Scientist: The target is subunit IIA of a PTS sugar transporter from Massilicoli timonensis, or possibly one domain of it, and the binder is a nanobody.

Target sequence: MIKDLLKKENIKMLDHALEWEDAIRYCVQPLVDCHCVEARYAEEIIANTLKMGPYYVIAKNLALIHGRSDQGVIAKQLAITLSKEAIIFSKEKKAKLLVVLAAEDSESHIGALSKLAEIFMDESRIEKICGFDSIEEIYEEFLKADKGK

Starting binder: QVQLQESGGGLVAAGGSLRLSCAASGNLDDILLAGWYRQAPGKERELVASIDYDGSTKYADSVKGRFTISRDNAKNTVYLAMASLKPEDTAVYYCAAFWDLFGGPDRSPGKSDIYWGQGTQVTVSS

Structure prediction before any mutation:
Amino acid sequence: MIKDLLKKENIKMLDHALEWEDAIRYCVQPLVDCHCVEARYAEEIIANTLKMGPYYVIAKNLALIHGRSDQGVIAKQLAITLSKEAIIFSKEKKAKLLVVLAAEDSESHIGALSKLAEIFMDESRIEKICGFDSIEEIYEEFLKADKGK
Amino acid sequence: QVQLQESGGGLVAAGGSLRLSCAASGNLDDILLAGWYRQAPGKERELVASIDYDGSTKYADSVKGRFTISRDNAKNTVYLAMASLKPEDTAVYYCAAFWDLFGGPDRSPGKSDIYWGQGTQVTVSS
């Protein structure tokens, strides 16, 4: 269930864009604070970006911010940052919705990951979320996928 | 690298049937979700049907009872059986999949994203 991986306190909003390195640090910080990742997780993702480009920009307006399980993952958890202004990772890669995933494997939470995939593959739903003005709207929209419709 | 290739589109009369196929170069056992999406001229791309890792299916209301999604892991293929076709079903149909981030031995940050096929045209004549 998504409810087992996503806590409302791990949802943040930005009114103004940050530089992409700072955006990664910002969106990862809730998982550091709850001890779900080591502090180095953000820096490992930044290093991955410098080597491979912004691989985590997987759809229009959506970044699935993640690193490898050996890059500082402690426990499975999600965090969400919605930026009112798009974060620019490169000329062609921008996102307003940054979903941070910390996971060692998919086994114990494969159903939750599948429900997240339903959201991520739905362009109109991503666009709707990007228009939200409150953390509560973001939280409720993600939890709708747990209801199986 | 994963690739998805659609086939089976074409021109069909209203009330007719078609079966779309999506051949995957990757192992279907590693997917979290596969689906068929469509985009009519001047409209946004919309979900038609999806099938998850355990075989559970979902359908857009506009196609319920007429379309069936299925998969054959032995053939690495996802299907969309379309019956009772209407002119409103005319669109480019895309296969897409979200791969398990942690499936298989080749789990790198660049390997588990959403993959889209090139699309296949379905045209339903009135």

Where does the nanobody sit?

Colleague: Across a helical stretch of the target running from about I110 to M121, and over neighbouring strands and loops that include I58, L64, H66 and S106. The binder's CDR1 and CDR2 face the helical stretch, while CDR3 also reaches the strands and loops. Numbering is sequential along each chain, with no antibody scheme. All structures and outcomes here are computed predictions, with no assay behind them.

Scientist: Call the best design so far the reference, beginning with the starting binder. Would the CDR3 mutant D106→P outcompete it?

Colleague: No, it is predicted to lose. The binder's D106 has no consistent partner, whereas proline lies against the target's Y55. That added contact doesn't explain the loss. Proline also restricts the backbone, which may not suit the loop as it stands.

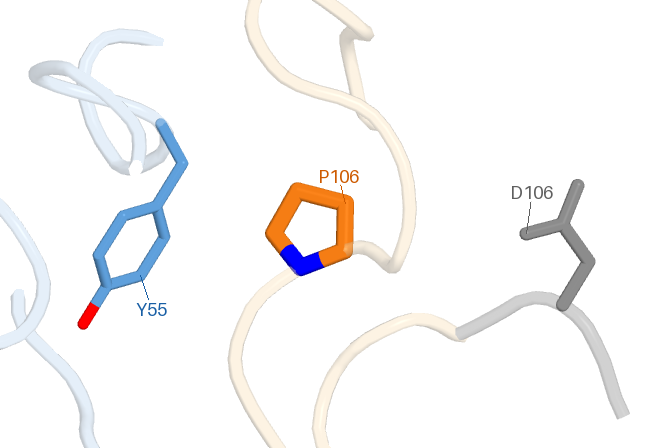
The binder edit D106→P beside target Y55, with the old side chain gray, the new one orange and target residues blue. Here and below, any dashes link polar atoms that lie close in one sampled model; some don't hold up in repeat predictions, and the text doesn't count them.

Scientist: Should F98→G, also in CDR3, bind worse than the reference?

Colleague: Yes, far worse, by the prediction. The binder's F98 rests on a hydrophobic patch formed by the target's A117, F120 and M121. With glycine, the binder can't be placed reliably. Removing the ring probably leaves a gap where nonpolar surfaces had met.

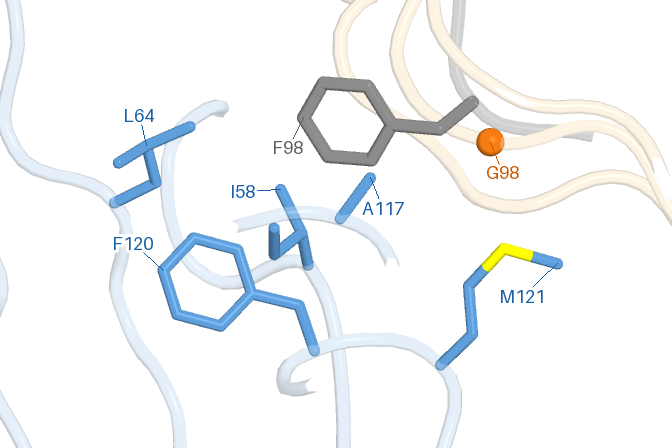
F98→G with target I58, L64, A117, F120 and M121.

Scientist: Does the binder edit L101→P make binding tighter or looser?

Colleague: Tighter, as modelled, so this mutant becomes the reference. The leucine touches the target's L64 and the target's own L101. Proline meets target H66 instead, and the binder's F102 loses touch with target D105. The gain may come from stiffening CDR3 in a useful shape, since the contacts alone show no clear advantage.

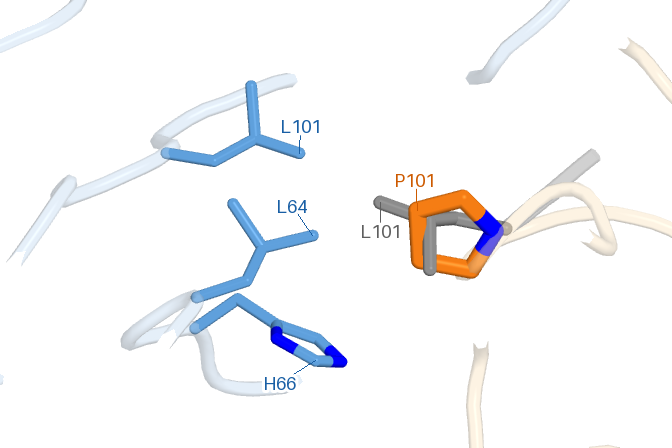
L101→P with target L64, H66 and L101.

Scientist: Would Y53→K, in CDR2, beat the reference that now carries P101?

Colleague: Probably not; the predictions have them evenly matched, so the reference stays. Tyrosine covers the target's I110, G111 and S114, while lysine keeps only I110, presumably through its long hydrocarbon stem. Elsewhere, the binder's L32 trades packing against target S114 for a backbone hydrogen bond to it, and binder F102 regains target D105. Those changes may offset the lost ring.

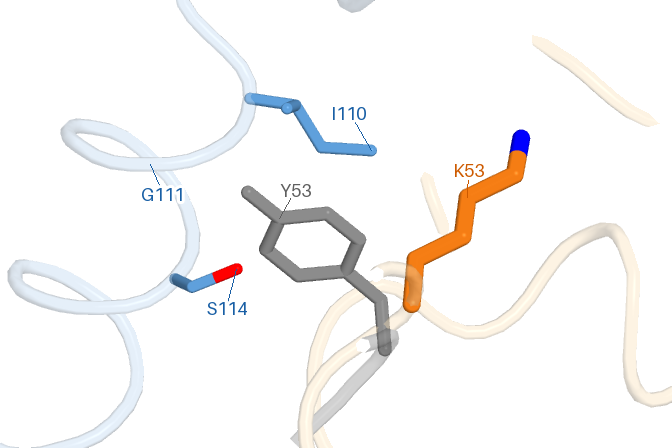
Y53→K with target I110, G111 and S114.

Scientist: Is F98→M expected to weaken binding?

Colleague: No, it is predicted to bind about as well, and the reference is unchanged. Methionine keeps the target's A117, F120 and M121, though it misses L64, which phenylalanine reaches in this reference. The binder's R45 also gains a salt bridge to target E123. A long, flexible, nonpolar side chain seems able to stand in for the ring.

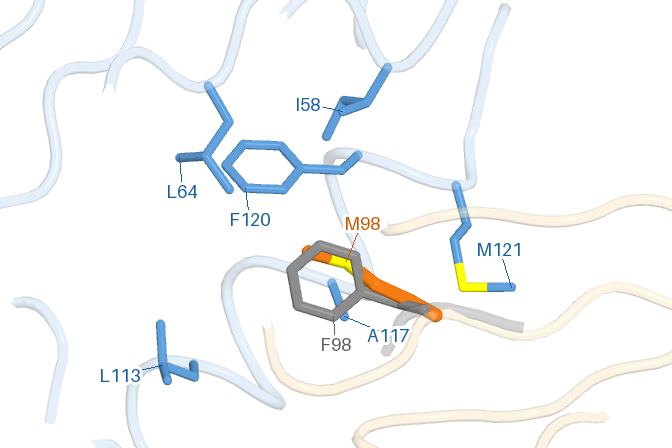
F98→M with target L64, A117, F120, M121 and their neighbours.

Scientist: And F98→P, tighter or looser?

Colleague: Much looser, the prediction says. Phenylalanine's contacts with target L64, A117, F120 and M121 give way to a complex with no dependable arrangement. Proline is probably too short to span that patch, and it may distort the backbone at the base of CDR3.

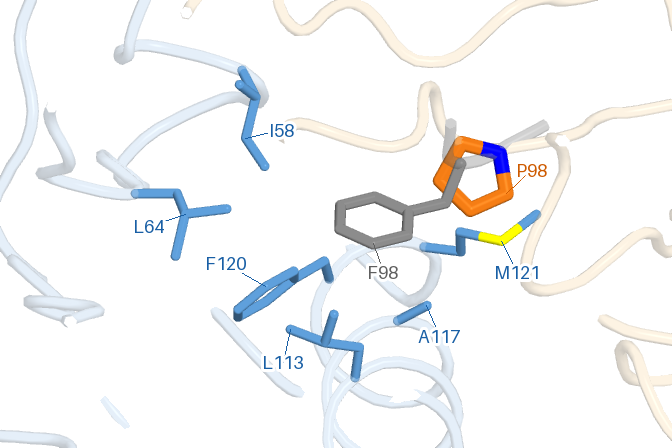
F98→P with target L64, A117, F120, M121 and their neighbours.

Scientist: Would the triple mutant L33→G/Y53→N/S112→R outcompete the reference?

Colleague: No, it is predicted to lose by a wide margin. In the reference, L33 in CDR1 lies against the target's A117, E118 and M121, Y53 covers target I110, G111 and S114, and S112 in CDR3 only grazes target Y55 and I58. The mutant has no trustworthy placement. Shrinking the side chains that face the helix could be responsible, as could crowding by arginine, but the edits can't be judged separately.

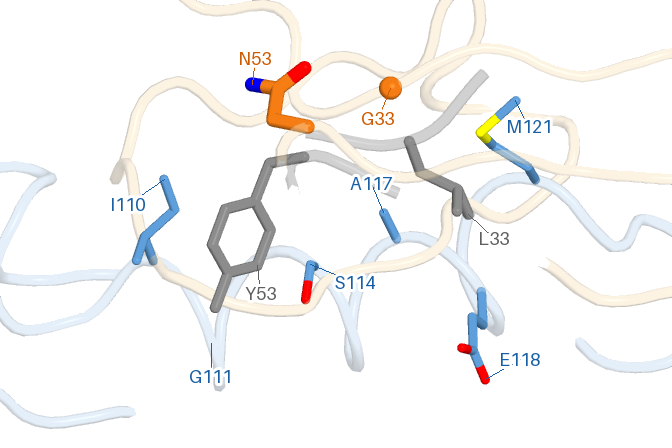
L33→G and Y53→N with target I110, G111, S114, A117, E118 and M121.

Scientist: Should D100→N/F102→I/G110→L, all in CDR3, bind worse?

Colleague: No, it is predicted to bind better, and it becomes the reference. The binder's D100 hydrogen bonds to target S106, and the uncharged asparagine bonds to that residue's backbone. F102 touches target L101, A103 and S106, while isoleucine touches A103, D105, S106 and H109. G110 only brushes target M52, whereas leucine settles against target Y55. The binder's P101 also picks up target L101, although F98 loses target M121. Better nonpolar fit and one less negative charge near the target's acidic loop could both help, but no single edit can take the credit.

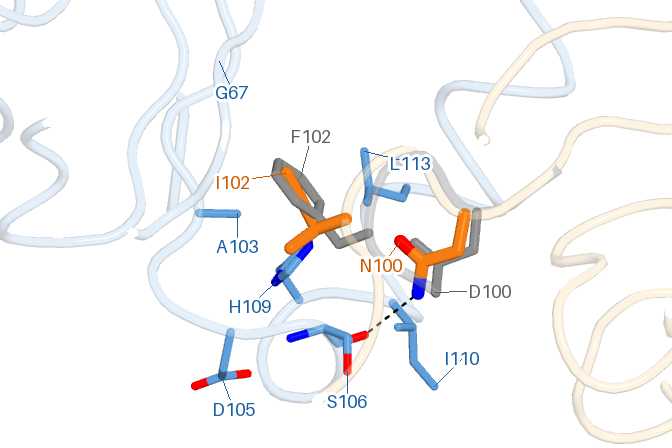
F102→I and D100→N with target A103, D105, S106, H109 and their neighbours.

Scientist: With those edits carried forward, does L33→F/S56→A/F98→L bind more tightly or more loosely?

Colleague: Far more loosely, as computed. Phenylalanine at binder position 33 keeps leucine's partners, target A117, E118 and M121. Alanine at 56, in CDR2, gives up serine's faint contact with target K149. Leucine at 98 keeps target A117 but loses L64 and F120, and the binder's Y53 slips off target G111 and S114. Poorer coverage of the hydrophobic patch is a plausible cause, though the bulkier residue at 33 might also displace its neighbours.

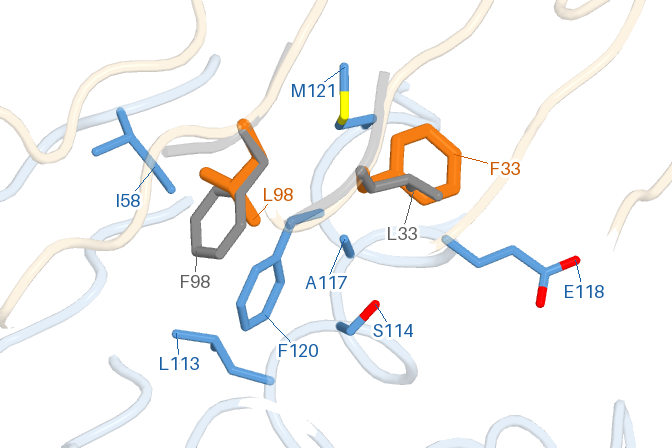
L33→F and F98→L with target S114, A117, E118, F120, M121 and their neighbours.

Scientist: Would P109→E, in CDR3, win against the reference?

Colleague: Probably not; they are predicted to be level, and the reference stays. The binder's P109 touches the target in the starting design, but by now neither proline nor glutamate has a lasting partner there. Binder F98 regains target M121 without any clear benefit. A position that has moved out of the interface apparently tolerates a charge.

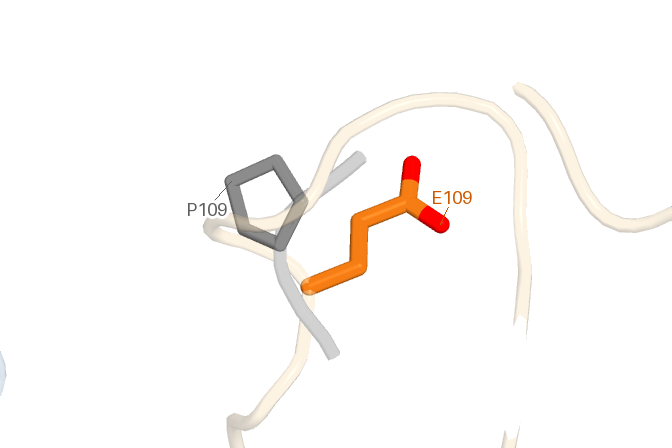
P109→E, with no target residue close enough to be drawn.

Scientist: Should D106→P bind worse when it is made in the current reference?

Colleague: No, here it is predicted to bind better, and it becomes the reference. As before, proline replaces an unengaged aspartate and meets target Y55. This time the binder's G104 gains a backbone hydrogen bond to target H66, its P105 reaches target G67, and its I102 reaches target L113. Binder N100 and I102 let go of target S106, and binder I114 leaves target M121.

The same edit is unfavourable in the starting design, so its effect depends on the edits accepted since. They may prepare a loop shape that proline can stabilize.

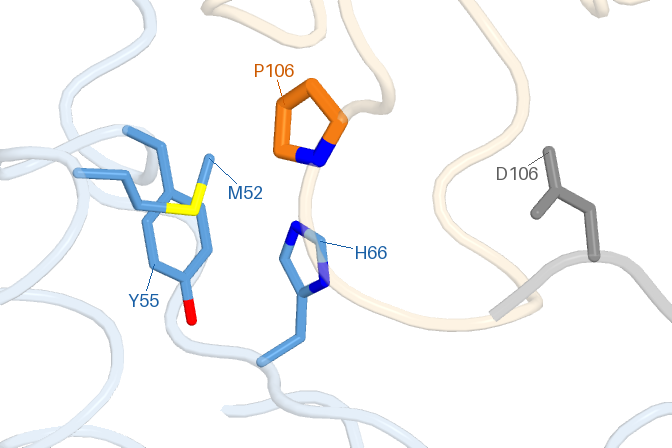
D106→P with target M52, Y55 and H66.

Scientist: Is the CDR3 mutant G104→W a tighter or a looser binder?

Colleague: Looser, according to the prediction. Glycine's backbone bond to target H66 disappears, and tryptophan finds no stable partner. The binder's P105 comes away from target M52, Y55 and G67, while N100 and I102 return to target S106. Glycine can adopt backbone angles that other residues resist, and this turn may need them.

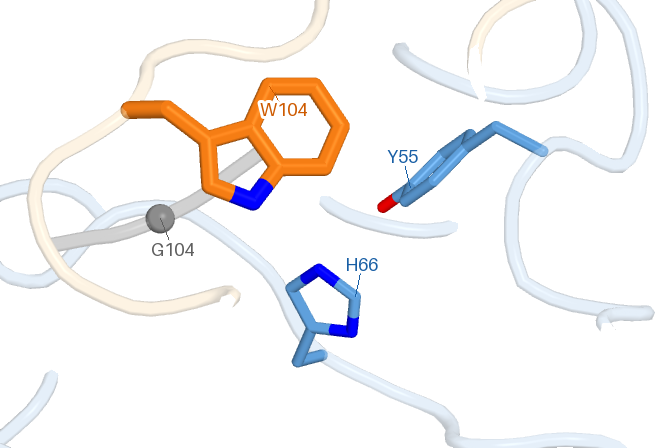
G104→W with target Y55 and H66.

Scientist: Would F98→Q outcompete the reference?

Colleague: No, it is predicted to lose heavily. Glutamine touches target A117 and M121 but gives up phenylalanine's contacts with L64 and F120. The binder shifts on the target, its P101 and I102 leave target L113, and the bond from G104 to target H66 breaks. Glutamine is close to methionine in length, which suggests that this patch needs nonpolar character as well as reach.

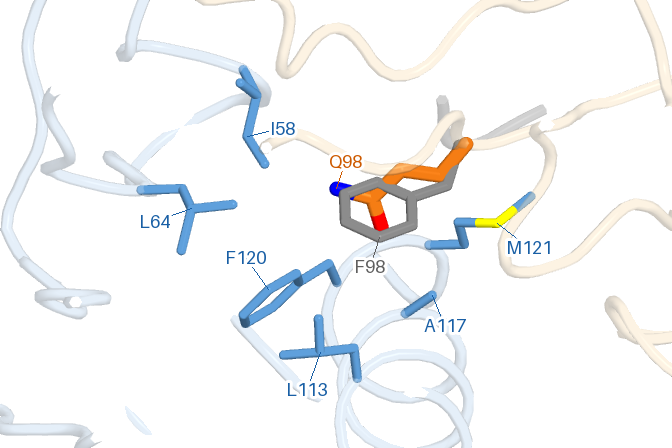
F98→Q with target L64, L113, A117, F120, M121 and their neighbours.

Scientist: Should G104→V bind worse than the reference?

Colleague: Yes, it is expected to. Valine makes no regular contact, and the backbone bond to target H66 is lost. The binder's I102, P105 and P106 part from target L113, G67 and Y55 respectively, and a new salt bridge from binder D52 to target K149 doesn't compensate. Since both valine and tryptophan disrupt this turn, it probably depends on glycine's flexibility or its lack of a side chain.

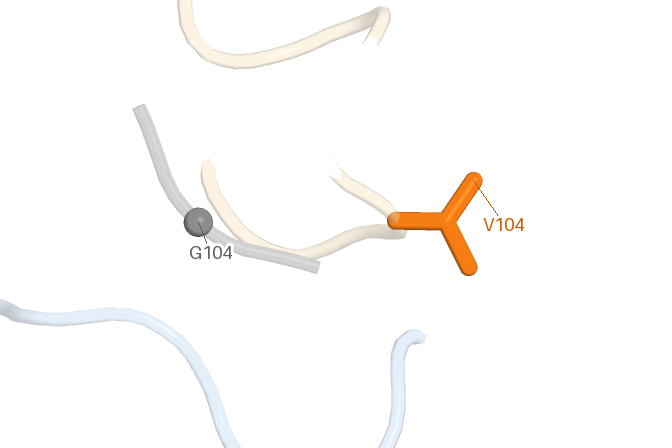
G104→V, with no target residue close enough to be drawn.

Scientist: Does Y53→L tighten or loosen binding?

Colleague: It loosens predicted binding. Tyrosine spans target I110, G111 and S114, while leucine only skims I110. The binder's K58 ends up near the like-charged target R125, and G104 loses its bond to target H66. Lysine is tolerated here in an earlier reference, so reach may matter more than hydrophobicity alone.

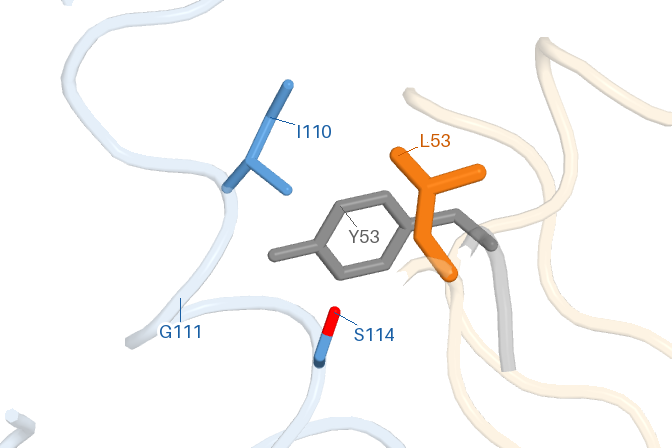
Y53→L with target I110, G111 and S114.

Scientist: Which design is best overall?

Colleague: The one carrying D100→N/L101→P/F102→I/D106→P/G110→L, all in CDR3. It is predicted to bind far better than the starting binder, with a confidently modelled interface.

Final binder: QVQLQESGGGLVAAGGSLRLSCAASGNLDDILLAGWYRQAPGKERELVASIDYDGSTKYADSVKGRFTISRDNAKNTVYLAMASLKPEDTAVYYCAAFWNPIGGPPRSPLKSDIYWGQGTQVTVSS

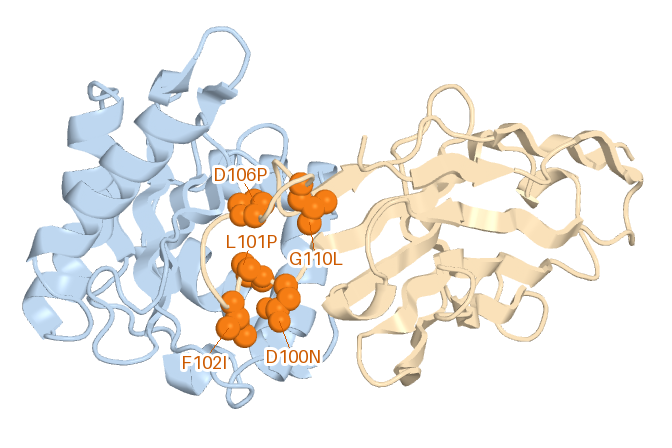
The whole final complex, with the target pale blue, the binder pale orange and side chains that differ from the start as orange spheres.

Scientist: What does this target want from a binder?

Colleague: The predictions favor a large nonpolar side chain at binder position 98, phenylalanine or methionine, over the patch around target A117 and F120. Along the helix, the best design keeps L32, L33 and a long side chain at 53, with K58 pairing with target E118, although L32, L33 and K58 are never varied alone.

They also favor a CDR3 that fits closely from target L113 across H66 to Y55. That means P101 and I102 against target L113, G104 bonding through its backbone to target H66, and P105 and P106 against target Y55. P106 helps only in the loop that already has the other accepted edits, and N100, I102 and L110 are supported only as a group.

They disfavor glycine, proline or glutamine at binder position 98, leucine at 53, and bulky or branched replacements for G104.